Redesigning an antibody against a bacterial toxin

The target is a toxin from Zetaproteobacteria, or possibly one domain of it. Its site spans helices, strands and loops, mixing aromatic side chains with several lysines and arginines.

Target sequence: MNSFKLTAEAKTSLTNIARYTEQTWGKKQRNAYLKQLDDCFHLLGKHPTQGKERPEINPSLRSFAVGKHVVFYSEKPNMVIIVNILHQRMDFETKLSIIK

Starting antibody Fv: VH: QVQLQQSGPGLVKPSQTLSLTCGISGDSVSSSRAIWNWLRQSPSRGLEWLGRTYLGPIPYNDYAVSMKSRITINPDTSRNQFSLQLNSVTPEDTAVYYCARETFTDDPESFFAMDVWGRGTLVTVSS VL: QSVLTQPPSASGTPGQRVTISCSGSSSNIGLAYVNWYQQVPGKPPKLLIYYNNLRASGVSDRFSGSKSGTSASLAISGLQSEDEADYYCEAAEGGGDELVFGGGTKLTVL

Predicted starting complex, target first:
Amino acid sequence: MNSFKLTAEAKTSLTNIARYTEQTWGKKQRNAYLKQLDDCFHLLGKHPTQGKERPEINPSLRSFAVGKHVVFYSEKPNMVIIVNILHQRMDFETKLSIIK
Amino acid sequence: QVQLQQSGPGLVKPSQTLSLTCGISGDSVSSSRAIWNWLRQSPSRGLEWLGRTYLGPIPYNDYAVSMKSRITINPDTSRNQFSLQLNSVTPEDTAVYYCARETFTDDPESFFAMDVWGRGTLVTVSS
Amino acid sequence: QSVLTQPPSASGTPGQRVTISCSGSSSNIGLAYVNWYQQVPGKPPKLLIYYNNLRASGVSDRFSGSKSGTSASLAISGLQSEDEADYYCEAAEGGGDELVFGGGTKLTVL
Repeated sequence: MNSFKLTAEAKTSLTNIARYTEQTWGKKQRNAYLKQLDDCFHLLGKHPTQGKERPEINPSLRSFAVGKHVVFYSEKPNMVIIVNILHQRMDFETKLSIIK
Repeated sequence: QVQLQQSGPGLVKPSQTLSLTCGISGDSVSSSRAIWNWLRQSPSRGLEWLGRTYLGPIPYNDYAVSMKSRITINPDTSRNQFSLQLNSVTPEDTAVYYCARETFTDDPESFFAMDVWGRGTLVTVSS
Repeated sequence: QSVLTQPPSASGTPGQRVTISCSGSSSNIGLAYVNWYQQVPGKPPKLLIYYNNLRASGVSDRFSGSKSGTSASLAISGLQSEDEADYYCEAAEGGGDELVFGGGTKLTVL
């Protein structure tokens, strides 16, 4: 079974994304966007090398862009850890340096 | 060689709708690598971001909070352009209006900035 | 008033180094990277620096950018008369779905 797990930070980010997209686009668009994110998490669980390596942040970190966000993750045996989900305009090194 | 060609009237009466169009050559309004922005500039307020549209796999529009009630940005794939409509204008909407492409490259990834700008269109709102 | 604060003017003589500051807050520069634009009189803005300190294609290495905390800075070394322009900083606000600019700095080369 290919699986993924979200950190506490990633869960908070996902909740904020869901709230914002519902307020901005309505429920239909929020659901479509969340499905795209969920499909991405499953894809990364199956194909953990799909994302770009991010050694400038952490040697074990990878990233994958979805819509206006970037999914940051690391690989473990038989799963991936979704470390965070950040807006494409965020300063990734600042936001992720405290998680290393 | 991406270029942006702006068109639209330079004079609009108060309470009317400002309408501008930005034509794109050398790129596509539906590109997954580009986000299409409208901005304006006045001597008293400087550069001001108005909103943007994206027609990639997960399309979206974003608008400045101060403009949300009055603004619409529409992409048009058949004409390869995107438009700005600003309703209920006042003299404070007098400005040079710009369209701009926001993009990133494959190397390095995830650097979003406005790398191509239109020449600007002065719009005066006056009775 | 602009969300990001820049000095309205700066000046220097040819060959000098000049810096232009851009002050923001924890809701913009504190969370988001900074871009810089140059605007020569009569022309549209032109991308100069992106992602805090990366130079756009064709931009001289005399231009450099930096970011610390909630502030950013643009430095121009070896000042030349062609550097006379307005300079604007830009960053995303809040969750990233709104962009904000500085008020601009008019650089005069004496």

HC and LC mark the antibody's heavy and light chains, each numbered sequentially rather than by an antibody scheme. All structures and outcomes here are computed, not measured. Each variant builds on the best design so far, called the baseline.

What happens with LC Gly30 to Leu and LC Glu90 to Trp? Result: predicted affinity is about the same. LC residue 30 still only grazes target Thr94, while the tryptophan gives up a salt bridge to target Arg89. A new backbone hydrogen bond from LC Gly96 to that arginine may compensate.

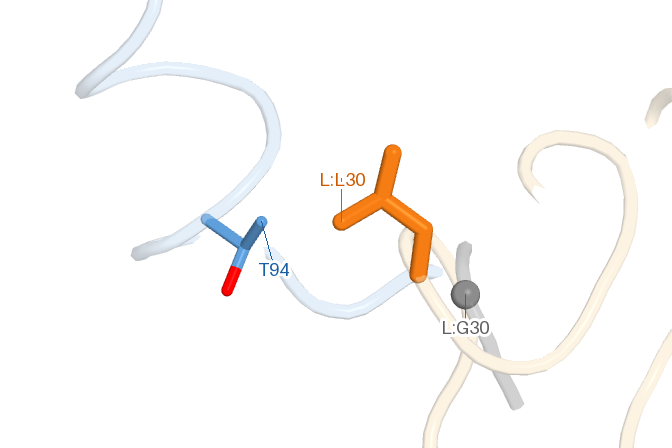
LC Gly30 to Leu near target Thr94, with the old residue gray, the new one orange and the target blue. Each close-up shows one of several predicted models, with close polar atoms joined by dashes; some don't hold up in repeat predictions, and the text doesn't count them.

How about HC Tyr60 to Phe with LC Asp97 to Leu? Result: computed binding goes down. The phenylalanine keeps target Lys68 but loses Trp25. In CDR-L3, leucine cannot reproduce the aspartate's salt bridge to target Lys68 or its hydrogen bonds to Tyr20 and His87. Either change could be responsible.

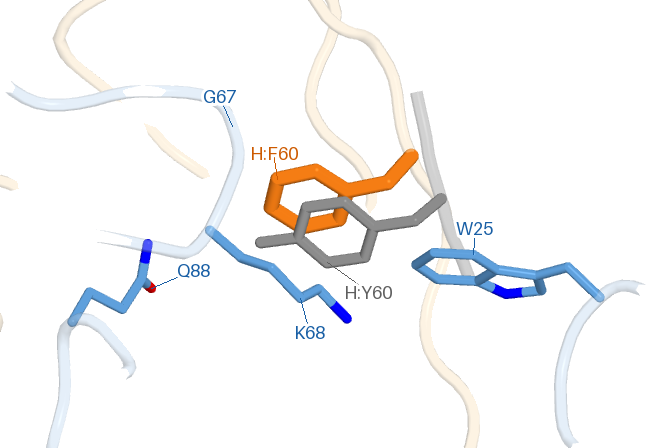
HC Tyr60 to Phe, with target Trp25 and Lys68.

What if LC Leu31 to Met, Ala32 to Gln, Tyr51 to Phe and Gly94 to Ala come together? Result: the calculation disfavors them. The methionine adds contact with target Met90, but the other three gain nothing. Elsewhere, HC Phe112 leaves target Arg89 and LC Tyr33 loses its hydrogen bond to target Gln88, possibly outweighing that gain.

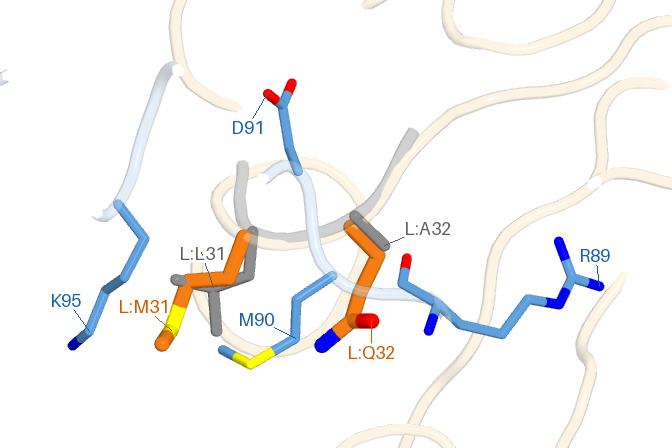
LC Leu31 to Met and Ala32 to Gln, beside target Arg89, Met90 and Asp91.

Does HC Ile58 to Val matter? Result: computed binding holds steady. Though one carbon smaller, valine rests against the same target residues, Tyr33 and Gln36.

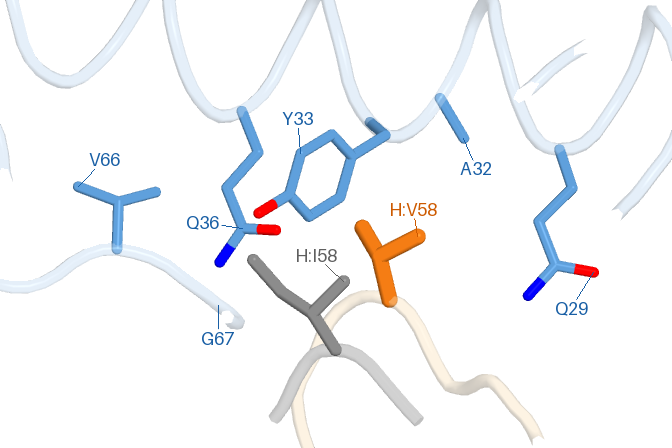
HC Ile58 to Val, with target Tyr33 and Gln36.

What does HC Pro108 to Thr do? Result: the calculation has no real preference. This CDR-H3 position makes fuller contact with target Lys52, to no evident benefit.

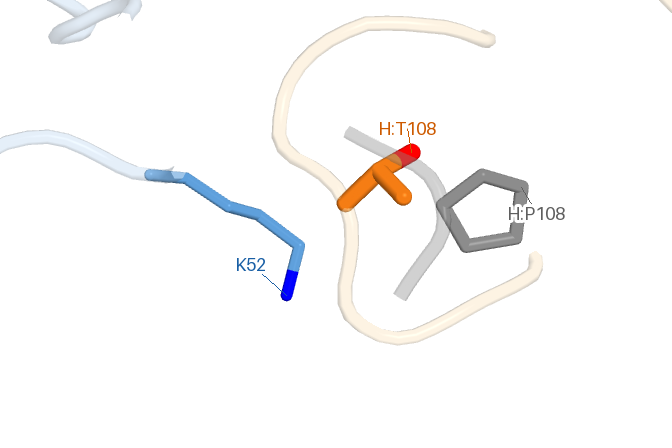
HC Pro108 to Thr near target Lys52, with the old binder overlaid on the new pose.

And LC Tyr51 to His? Result: predicted affinity hardly moves. The tyrosine only brushes target Asp91, Phe92 and Glu93, so there is probably little to lose when histidine makes no lasting contact.

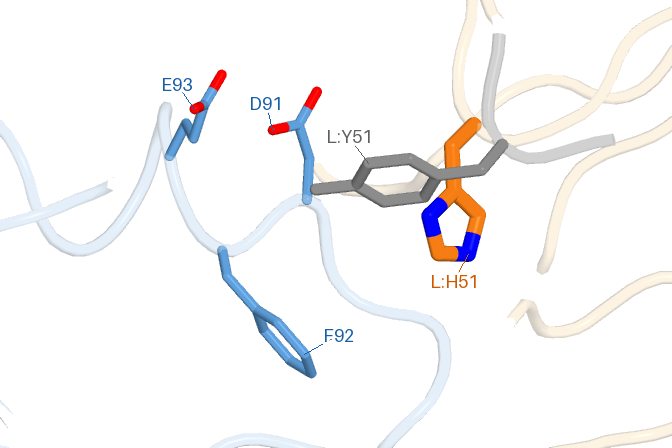
LC Tyr51 to His, with target Asp91, Phe92 and Glu93.

What comes of HC Ile58 to Trp and Asn61 to Ile, plus LC Asn52 to Tyr and Asp97 to Val? Result: this variant is less likely to bind, by the model. The new HC side chains settle against target residues including Val66 and Trp25. However, LC residue 52 loses its hydrogen bond to target Asp91, and LC residue 97 loses its salt bridge and hydrogen bonds. The added hydrophobic contact apparently cannot repay those polar losses.

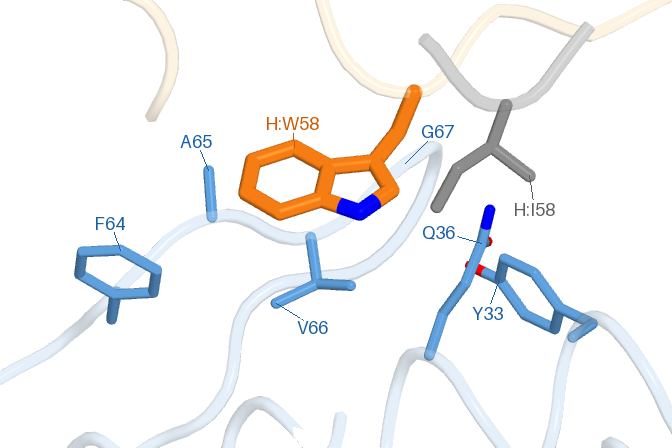
HC Ile58 to Trp, with target Gln36, Val66 and Gly67.

How does LC Leu31 to Gly fare? Result: predicted affinity is higher, and this becomes the baseline. This CDR-L1 position bonds to target Asp91 backbone to backbone, which needs no side chain. Glycine keeps that hydrogen bond, and LC Tyr33 gains contact with the same aspartate. Removing bulk may let the loop settle more comfortably.

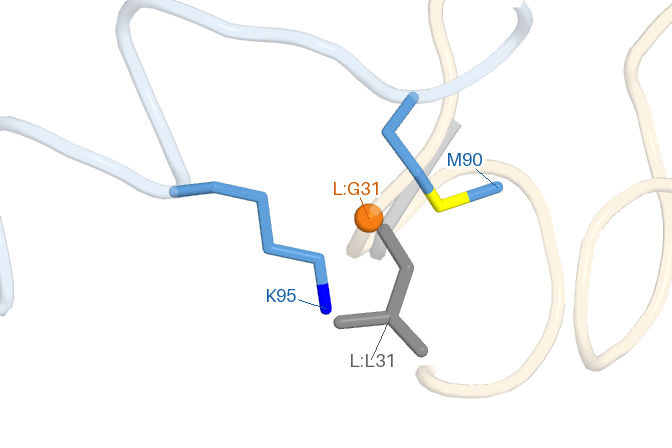
LC Leu31 to Gly, near target Met90 and Lys95.

What about HC Ser110 to Gly? Result: computed binding is essentially unchanged, so the serine stays. In this baseline it only skims the target, which may be why losing its contacts costs little.

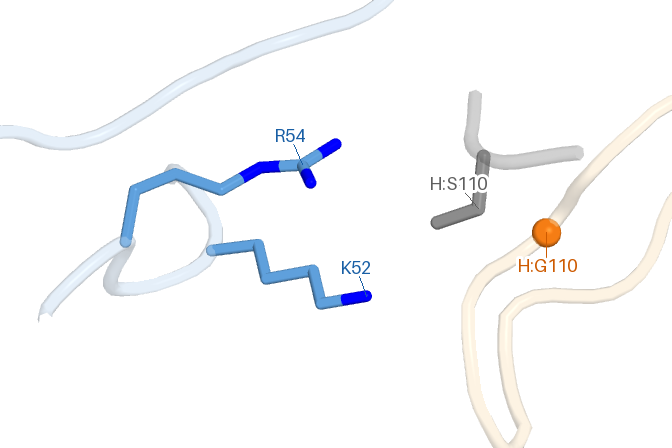
HC Ser110 to Gly, near target Lys52 and Arg54.

What follows from HC Ile35 to Gln with HC Tyr60 to Trp? Result: the calculation favors the pair, and both join the baseline. Glutamine's amide hydrogen-bonds to target Gln88, a role the tyrosine had filled. The broader tryptophan ring keeps target Trp25 and Lys68 and adds Gly67. The two plausibly divide the polar and packing work, though neither is tested alone.

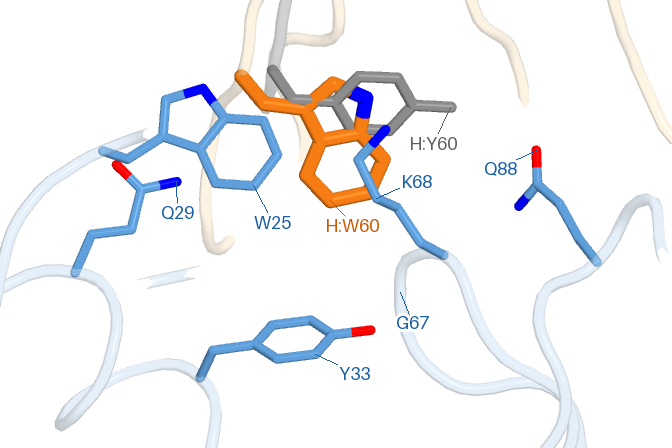
HC Tyr60 to Trp, with target Trp25, Gly67 and Lys68.

How do LC Tyr51 to Phe and Gly96 to Asp perform? Result: predicted affinity is far lower. The tyrosine now hydrogen-bonds to the backbone of target Phe92, and phenylalanine lacks the necessary hydroxyl. The aspartate reaches target Tyr20 but might strain a glycine-rich loop. Two hydrogen bonds to target Gln88 also disappear.

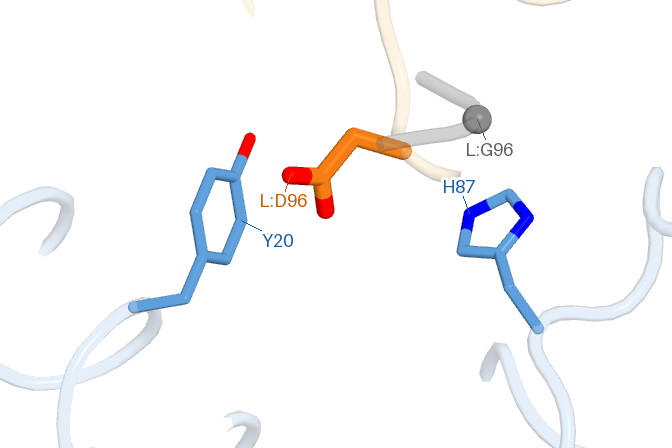
LC Gly96 to Asp, with target Tyr20 and His87.

What of HC Asn61 to Pro and Phe111 to Thr, with LC Tyr33 to Val and Tyr51 to Phe? Result: computed binding goes down. Proline preserves the backbone hydrogen bond to target Trp25, but HC residue 111 and LC residue 51 both let go of target Phe92. The small valine touches target Asp91 while giving up the tyrosine's packing against Arg89 and Met90. The cost may be shared.

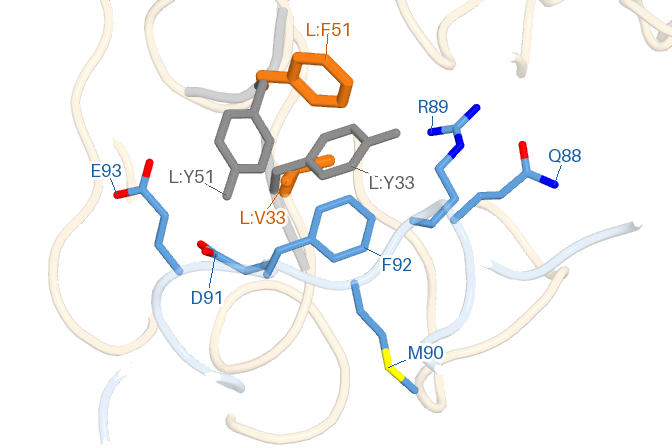
LC Tyr33 to Val and Tyr51 to Phe, along target Gln88 through Glu93.

Where do HC Phe111 to Leu and LC Ala32 to Lys, Asn52 to Tyr and Asp97 to Thr lead? Result: by the model, this variant is far less likely to bind. The lysine meets target Met90, but the leucine loses target Phe92 and the tyrosine drops the hydrogen bond to target Asp91. Threonine offers target Lys68 a hydrogen bond in place of a salt bridge. These losses probably add up.

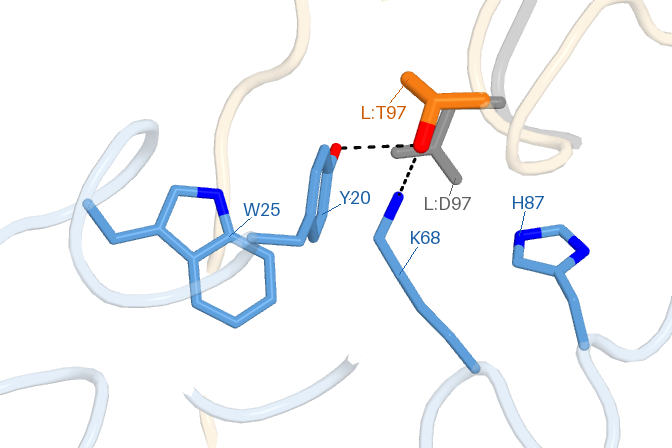
LC Asp97 to Thr, with target Tyr20, Lys68 and His87.

What happens with HC Pro59 to Val and Phe111 to Arg, plus LC Gly95 to Glu and Leu99 to Thr? Result: computed binding goes up, and all four enter the baseline. Valine keeps a backbone hydrogen bond to target Gln29, and glutamate lies against target Tyr20. The arginine and threonine lose contact with target Phe92 and Arg89, respectively. The benefit may be partly indirect, since HC Asp107 gains a salt bridge to target Arg54 and HC Gln35 a hydrogen bond to target Arg89. No single change can take the credit.

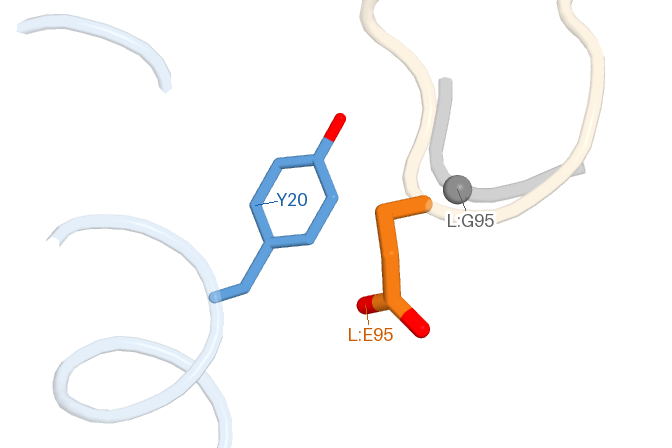
LC Gly95 to Glu, beside target Tyr20.

Do HC Asn61 to Asp and LC Asp97 to Gly shift anything? Result: predicted affinity stays about level, and the baseline stands. HC residue 61 keeps its backbone bond to target Trp25, while glycine forfeits the salt bridge to target Lys68. A new hydrogen bond from HC Gln35 to that lysine may soften the loss.

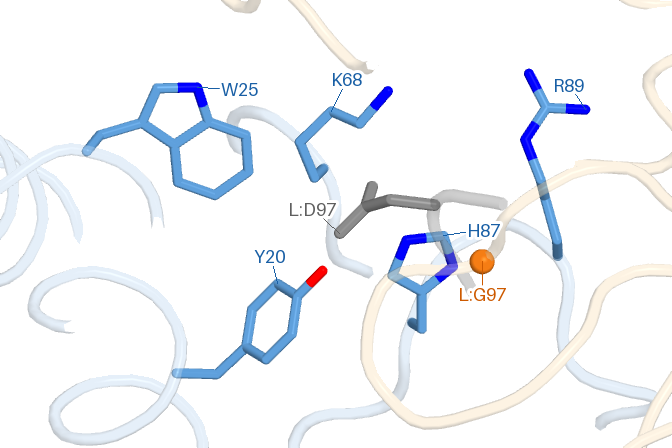
LC Asp97 to Gly, with target Trp25, Lys68 and His87.

The best design carries HC Gln35, Val59, Trp60 and Arg111 with LC Gly31, Glu95 and Thr99. Its predicted affinity is far higher than that of the starting antibody, and its interface is modelled with confidence.

Final sequence: VH: QVQLQQSGPGLVKPSQTLSLTCGISGDSVSSSRAQWNWLRQSPSRGLEWLGRTYLGPIVWNDYAVSMKSRITINPDTSRNQFSLQLNSVTPEDTAVYYCARETFTDDPESRFAMDVWGRGTLVTVSS VL: QSVLTQPPSASGTPGQRVTISCSGSSSNIGGAYVNWYQQVPGKPPKLLIYYNNLRASGVSDRFSGSKSGTSASLAISGLQSEDEADYYCEAAEGEGDETVFGGGTKLTVL

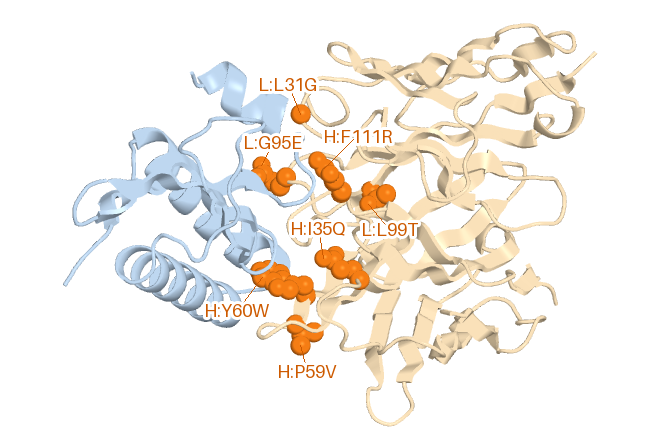
The final complex, with the target pale blue, the binder pale orange and changed side chains as orange spheres.

What does this target want from a binder? The predictions favor acidic side chains facing its positive charges: HC Asp107 and Glu109 at target Lys52 and Arg54, HC Glu102 at target Arg89, and HC Asp62 and LC Asp97 at target Lys68. They also favor a large aromatic at HC 60, against target Trp25 and Tyr33, paired with an amide at HC 35 for target Gln88. Around target Asp91 and Glu93, the preferred design uses a small LC Gly31 and polar LC Tyr51, Asn52 and Lys67.

The calculations argue against combinations that put phenylalanine at LC 51, tyrosine at LC 52, aspartate at LC 96 or a hydrophobic residue at LC 97, though none of these is tested alone. Not every contact is essential, but trading several polar bonds for extra bulk is generally disfavored.